Q: How does a binder grip a surface where charged and polar helix residues lie beside hydrophobic strand residues? The target is an EthD domain-containing protein from Winogradskyella, and the binder is a nanobody.

Target sequence: MFKISVLYNNPENPSAFDAYYKEKHMPLVNQIEGLLNFELTRISSGPGGSPTDYYLLAELYFRDEEQMHESMGSPEGQATVDDLANFASAGVQIMVGKTVEW

Starting nanobody: QVQLVESGGGLVQAGGTLKLSCAASGSFDYIHSVAWYRQAPGKQRELVASILEFLSDYYADSVKGRFTISKDNAENTLYLRMNSLKPEDTAVYYCKARLIYRGRGHFYWGQGTQVTVSS

Predicted complex (target, then binder):
């Protein structure tokens, strides 16, 4: 499988971030065709309970590289990417990878 | 009106080279994302190659190492260079592009150009 991981920095206003994500961003994500799975993880701490600069991890799963390009190259996929500017001003890191089975 | 028009298709012998062009015209600021699709007789349309902003360029396994996708915003054109052509590459090739106008993106398709590879 191919995966896009989106790691969000701590926002200036967490309540506004969460409200926007739930009410505006999630409906866009839900329109993406070919998405096998979507996971959201609230980041609570680093190792041993240490502070972290990160707030939320989103993970988008695709069957293969072709499906990832079809899905993210669609109007729905591009609308989701465009929407990051509306709520993720504190910054994001986007990582693309392939799941491995060793 | 915004249009994408393909050119550069035709009949070519196996092992040959073609360069497809897709010229974008009308009111827009720049070409953002691009793709080439193809459809062979009796088959479903398939993605051949694409350029997205945050992903590595994509090539279908059947064309890797032989085809090269590119875009040129100075010429408002996207390209597919096809080397070492095979009979199984015979298809109608379609360009697809996202064009940005005043900060908004819209998707457009070309009408297609026939590529025929004879043995």
């Amino acid at each position: 499988m191919f995966k896009i991981s989106v790691l969000y920095n701590n926002p200036e206003n967490p309540s506004a971030f969460d409200a926007y994500y739930k009410e505006k961003h999630m409906p866009l994500v839900n329109q993406i065709e070919g998405l096998l799975n979507f996971e959201l993880t609230r980041i609570s701490s680093g190792p041993g309970g240490s502070p972290t600069d990160y707030y939320l991890l989103a993970e988008l799963y695709f069957r293969d590289e072709e499906q990832m390009h079809e899905s993210m190259g669609s109007p729905e996929g591009q609308a989701t990417v465009d929407d990051l500017a509306n709520f993720a001003s504190a910054g994001v890191q986007i990582m693309v990878g392939k799941t491995v089975e060793w | 009106q915004v249009q994408l028009v393909e050119s550069g298709g035709g009949l070519v012998q196996a092992g040959g080279t073609l360069k497809l062009s897709c010229a974008a015209s009308g009111s827009f600021d720049y070409i953002h994302s691009v793709a080439w699709y193809r459809q062979a007789p009796g088959k479903q349309r398939e993605l051949v190659a694409s350029i997205l902003e945050f992903l590595s360029d994509y090539y279908a396994d059947s064309v890797k190492g032989r085809f090269t996708i590119s875009k040129d915003n100075a010429e408002n054109t996207l390209y597919l260079r096809m080397n070492s052509l095979k009979p199984e590459d015979t298809a109608v090739y379609y360009c697809k592009a996202r064009l940005i106008y005043r900060g908004r993106g819209h998707f457009y398709w070309g009408q297609g150009t026939q590529v025929t590879v004879s043995s």

A: It has to cover the greasy side chains while offering partners to any polar groups it takes out of water. All structures and binding outcomes here are computed, and none is measured. Numbering runs sequentially along each chain, without an antibody scheme. Each step starts from the best design so far, the parent.

Q: What does E53P do in CDR2?

A: Predicted affinity is about the same, so the parent stays. Neither the glutamate nor the more rigid proline keeps a steady contact with the target.

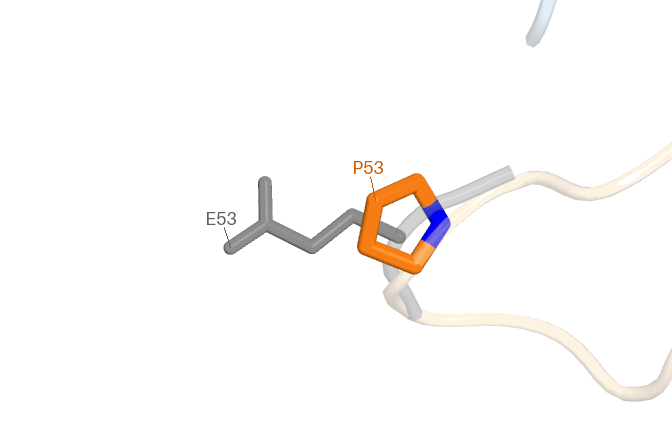
E53P, with the old side chain gray and the new one orange; target residues, blue in close-ups, are too distant to appear here. Only one of the repeated predictions is pictured each time, with dashes for its possible hydrogen bonds; the text follows the consensus of the predictions, so the two can differ.

Q: And F54Q, next door?

A: It comes out behind in the prediction. Phe54 rests against target Met72 and Val81, whereas glutamine meets Val81 and Ile94. Binder Leu55 gains target Ile4 and Met72, but binder Leu52 loses target His69. A polar amide probably suits this hydrophobic patch poorly.

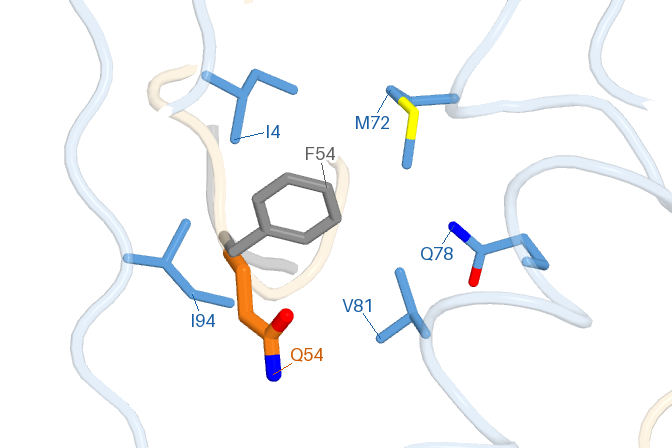
F54Q beside target Ile4, Met72, Gln78, Val81 and Ile94.

Q: What about L52I+D57E in CDR2, together with F107V in CDR3?

A: That is a far poorer predicted binder. Phe107 lies across target Gly73, Ser74, Pro75 and Gln78, and valine holds none of them. Ile52 keeps target His69 and Gly73 but loses Met72, while binder Phe54 trades Met72 for Ile94. Either acid at 57 only grazes His69. Losing the aromatic cover is a plausible cause, though the step does not isolate it.

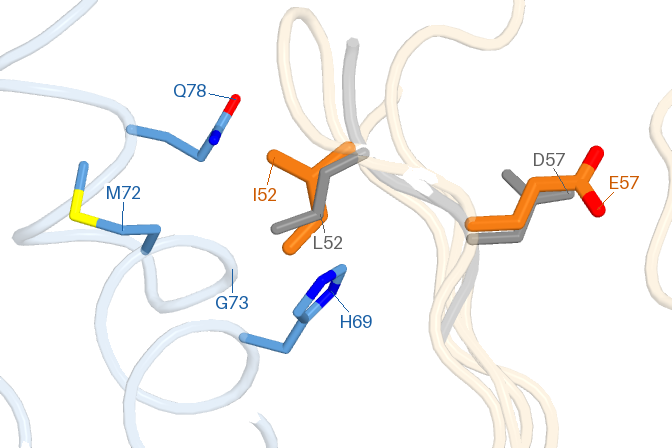
L52I+D57E with target His69, Met72, Gly73 and Gln78.

Q: How does S50R+L55W+S56T fare, all in CDR2?

A: Predicted affinity decreases sharply. In the parent, Ser50 and the backbone of Ser56 hydrogen-bond to target His69, and Leu55 nestles against target Met68, His69 and Val96. The variant cannot be placed reliably, so its contacts are unknown. Arginine and tryptophan may be too bulky here.

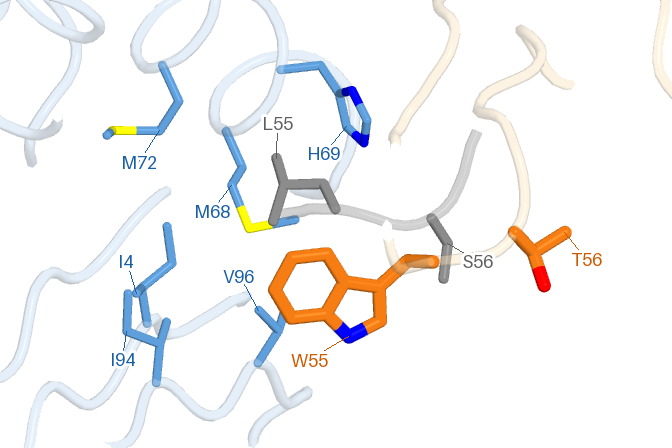
L55W+S56T laid onto the parent's pose, with target Ile4, Met68, His69, Met72, Ile94 and Val96.

Q: And S50K+S56A+Y58A, in the same region?

A: By the model, it is much less likely to bind, and no trustworthy arrangement emerges. Alanine removes the Tyr58 ring that covers target Glu65, Glu66 and His69, while lysine puts a long cation in place of a small hydrogen-bond partner for His69. Either could be costly, and S56A cannot be judged separately.

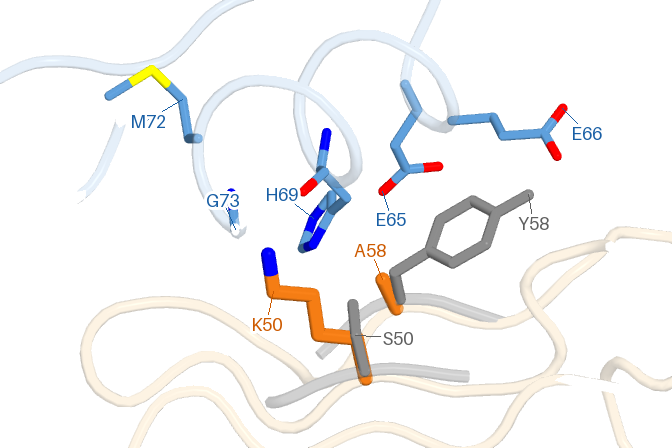
Y58A+S50K laid onto the parent's pose, with target Glu65, Glu66, His69, Met72 and Gly73.

Q: What happens with L52N alone?

A: It falls far behind in the prediction. Leu52 sits against target His69, Met72 and Gly73, and with asparagine the nanobody finds no convincing position. The two side chains are similar in size, which suggests that this spot needs leucine's nonpolar character.

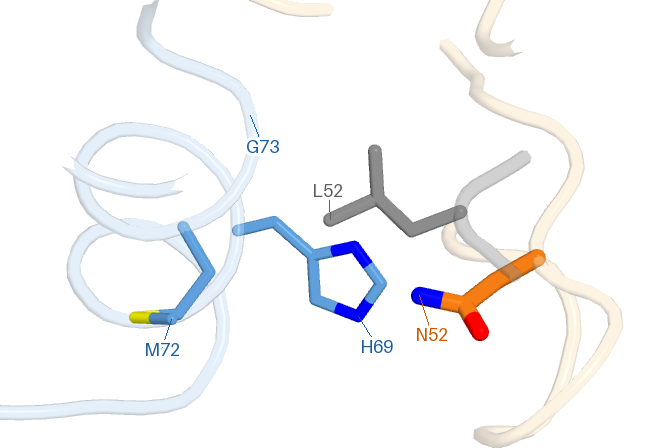
L52N laid onto the parent's pose, near target His69, Met72 and Gly73.

Q: What about S33A+S50D+F54L, spanning CDR1 and CDR2?

A: Predicted affinity increases, and this becomes the parent. Asp50 keeps the hydrogen bond to target His69 and also presses against it. Leu54 contacts target Ile94 instead of Met72 and Val81, and Ala33 brushes target Gln78 where serine has no steady partner. Nearby, binder Leu47 gains His69, and Leu55 exchanges target Val96 for Met72. A carboxylate is a natural partner for histidine, and leucine keeps position 54 hydrophobic, but no single substitution can take the credit.

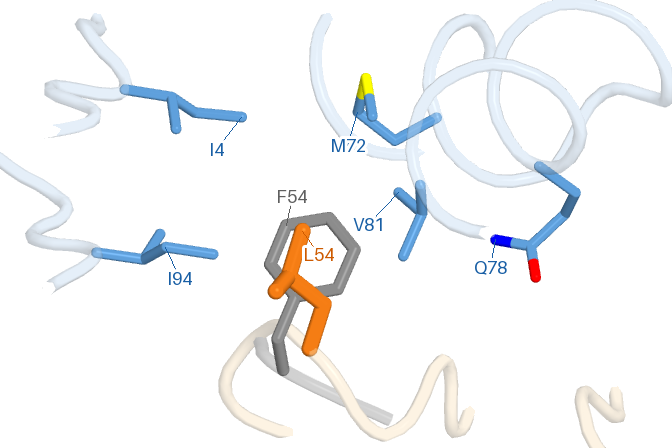
F54L among target Ile4, Met72, Gln78, Val81 and Ile94.

Q: From there, what does A33Y+D50S+S56V do?

A: It is far inferior by the score, with no dependable placement. It gives up the Asp50 pairing with target His69 and enlarges Ala33 and Ser56, which in this parent only skim target Gln78 and His69, respectively. The starting design docks with Ser50, so that reversal alone seems an incomplete explanation, and crowding may contribute.

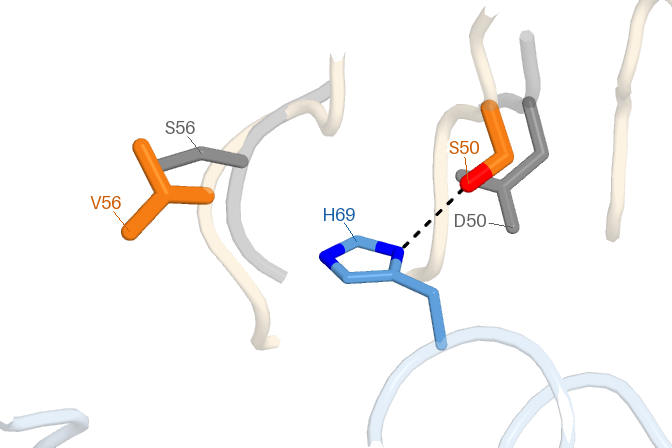
D50S+S56V around target His69.

Q: And L52P+L55Y+R98K, which reaches into CDR3?

A: This is a much poorer predicted binder, and its geometry is uncertain. Both parent leucines lean on target His69 and Met72, while Arg98 hydrogen-bonds to target Gln78 and forms a salt bridge with Asp82. Proline might distort CDR2 and tyrosine might not fit, but their effects are entangled with that of lysine.

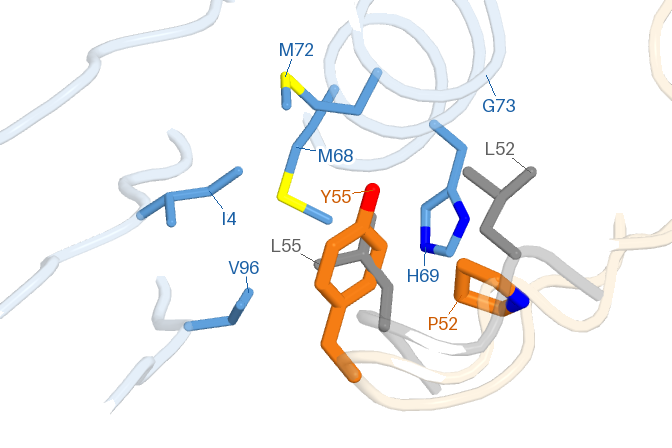
L55Y+L52P with target Ile4, Met68, His69, Met72, Gly73 and Val96.

Q: H32S+S56P+R104K changes every CDR. What follows?

A: It comes out ahead in the prediction and is carried forward. Where Ser56 hardly reaches target His69, Pro56 makes a backbone hydrogen bond to it and rests on target Val96. Binder Leu54 gains target Val81, although Leu55 loses target Met68 and Arg98 loses its hydrogen bond to target Gln78. Ser32 drops histidine's faint touch on Gln78, and position 104 has no steady contact either way. Proline may hold the loop in a useful shape, though the other substitutions could contribute.

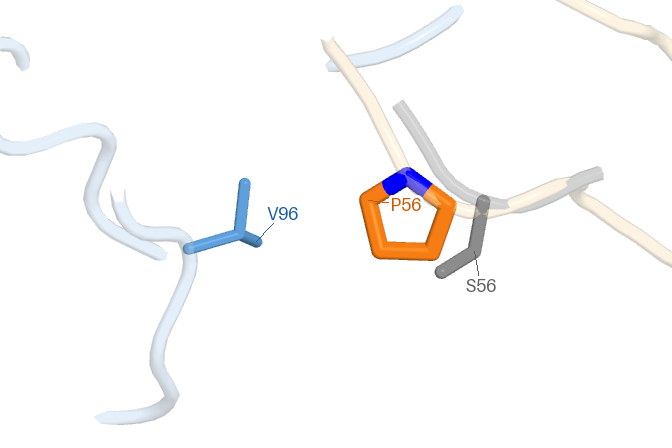
S56P next to target Val96.

Q: What does L55H do to that parent?

A: Predicted affinity decreases steeply. Leu55 now lies against target Ile4, His69 and Met72, and the histidine variant has no reliable docking position. A polar ring is probably hard to bury in these largely hydrophobic surroundings.

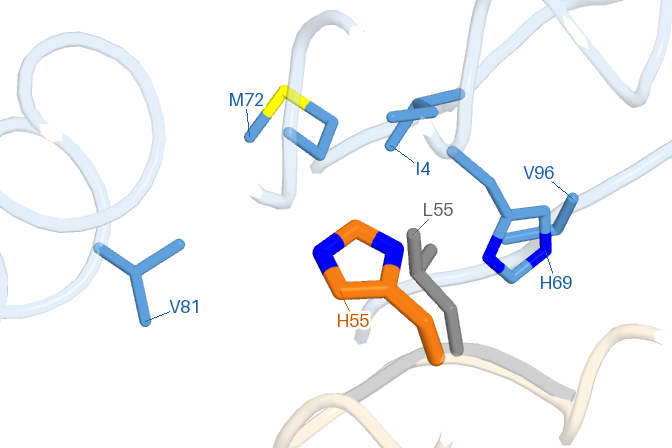
L55H amid target Ile4, His69, Met72, Val81 and Val96.

Q: How about R98K by itself?

A: The model makes it less likely to bind. Lysine retains arginine's contact with target Gln78 and its salt bridge to Asp82, and even adds a hydrogen bond to Gln78. Binder Tyr37, in the framework, stops leaning on target Glu70. The local contacts do not explain the decline, but positive charge alone seems insufficient.

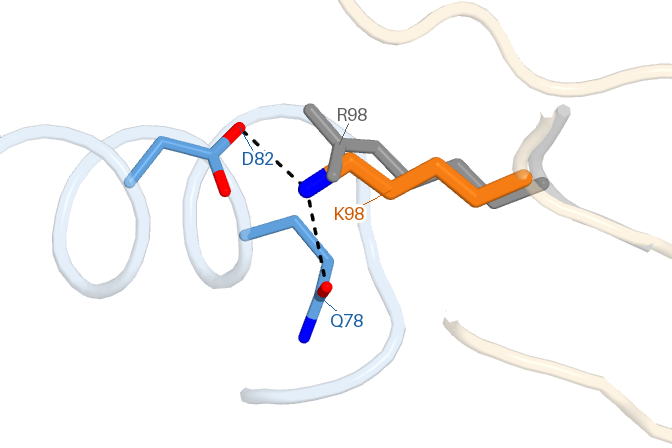
R98K facing target Gln78 and Asp82.

Q: And L55V, back in CDR2?

A: It is inferior by the score. Valine keeps target His69 but contacts Met68 and Val96 in place of Ile4 and Met72, while binder Arg98 regains its hydrogen bond to target Gln78. Both side chains at 55 are nonpolar, so leucine's reach and shape probably matter too.

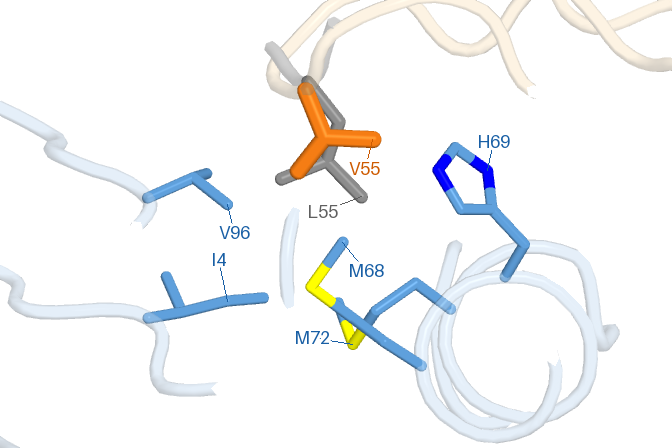
L55V with target Ile4, Met68, His69, Met72 and Val96.

Q: What comes of A33E+P56L+F107L?

A: It lands well behind in the prediction, a large drop. Leu107 keeps target Ser74 and Pro75 but loses Gly73 and Gln78. Leu56 retains the backbone bond to target His69 but loses Val96. Binder Glu33 and Arg98 gain hydrogen bonds to Gln78, and Leu55 shifts from target Ile4 to Met68 and Val96. The new bonds apparently cannot offset the combined changes, which remove both an aromatic face and a backbone restraint.

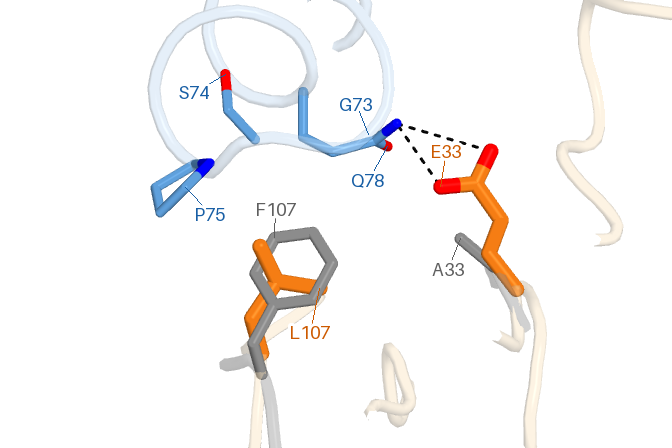
F107L+A33E beside target Gly73, Ser74, Pro75 and Gln78.

Q: What does E53P do on the present parent?

A: This time it gives a better predicted binder, which becomes the parent. Glu53 has no lasting contact and Pro53 merely grazes target Gln78, so contacts explain little. Proline may favor a useful CDR2 shape now that Leu54 and Pro56 are present. A substitution that is neutral in one background can matter in another.

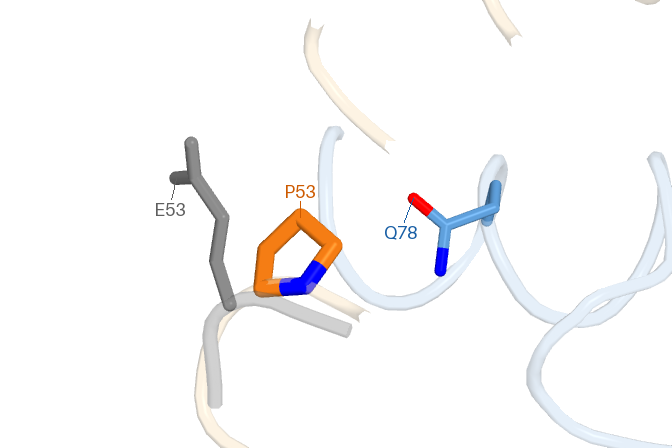
E53P near target Gln78.

Q: And P53H+P56Q+R98N?

A: By the model, binding is far less likely. Asn98 only skims target Gln78 and Asp82, forfeiting arginine's salt bridge. Gln56 hydrogen-bonds to target Glu65 instead of engaging His69 and Val96, and binder Lys64 loses its salt bridge to Glu65. Binder Leu55 also loses His69. In return, His53 contacts target Val81 and hydrogen-bonds to Asp82, and binder Ala33 settles against Gln78. The lost charge pairs and prolines plausibly outweigh these gains.

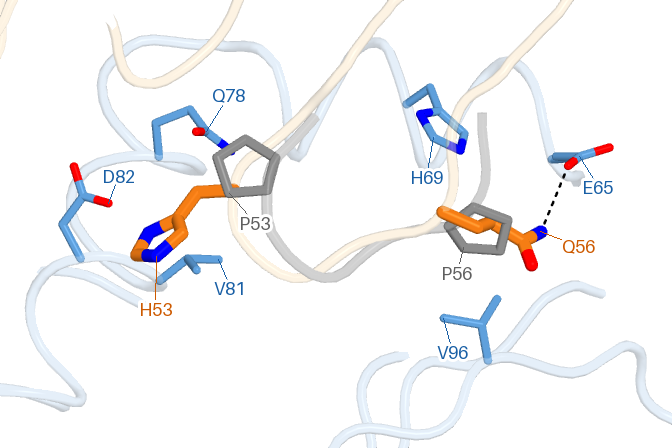
P53H+P56Q with target Glu65, His69, Gln78, Val81, Asp82 and Val96.

Q: What about L54V+K96H+F107L?

A: Predicted affinity decreases greatly. Val54 touches target Val81 and Ile94 as leucine does. In CDR3, however, His96 loses lysine's hydrogen bond to the backbone of target Gly73, and Leu107 retains only target Pro75. A loosened CDR3 is the likeliest reading, though the substitutions are not separated.

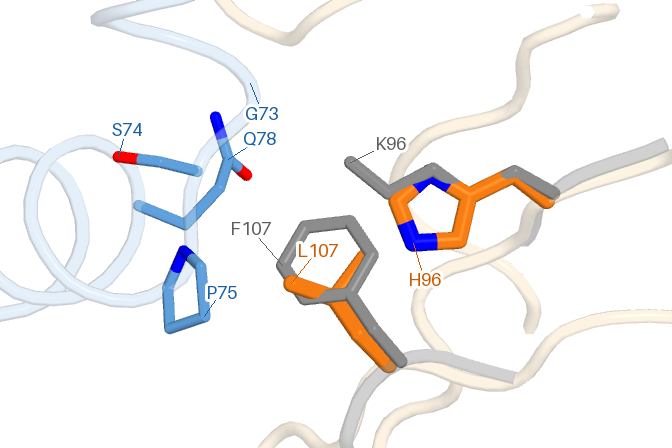
F107L+K96H with target Gly73, Ser74, Pro75 and Gln78.

Q: Which design is best overall?

A: The one carrying H32S+S33A+S50D+E53P+F54L+S56P+R104K. It is a far better predicted binder than the start, with a confidently modelled interface.

Final nanobody: QVQLVESGGGLVQAGGTLKLSCAASGSFDYISAVAWYRQAPGKQRELVADILPLLPDYYADSVKGRFTISKDNAENTLYLRMNSLKPEDTAVYYCKARLIYRGKGHFYWGQGTQVTVSS

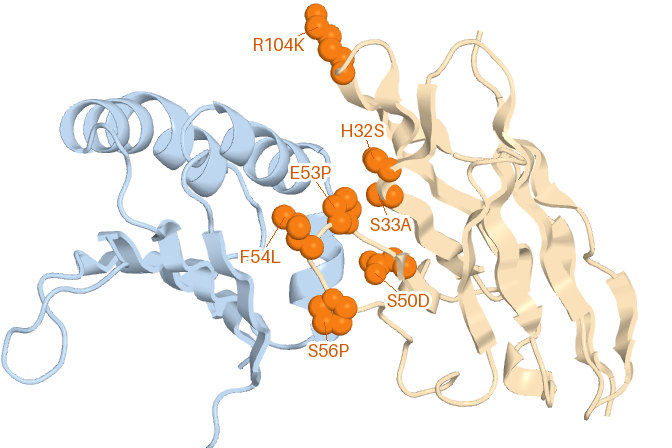
The final complex, with the target pale blue, the binder pale orange and side chains that differ from the start as orange spheres.

Q: So what does this target want from a binder?

A: The predictions favor surrounding target His69 with binder Asp50, the Tyr58 ring and the backbone of Pro56. They favor leucines at binder positions 52, 54 and 55 to cover target Ile4, Met72, Val81 and Ile94, with Pro53 helping in the later background.

In CDR3, they favor Lys96 reaching the backbone of target Gly73, Arg98 pairing with target Asp82, and a broad Phe107 ring over the stretch around target Pro75. From the framework, Tyr37 and Leu47 meet target Glu70, and Lys64 pairs with target Glu65, though these positions are never varied.

Single substitutions argue against polar side chains at binder 52, 54 and 55, valine at 55 and lysine at 98. With less certainty, the combined steps argue against long cations at 50 and against giving up Tyr58, Lys96 or Phe107.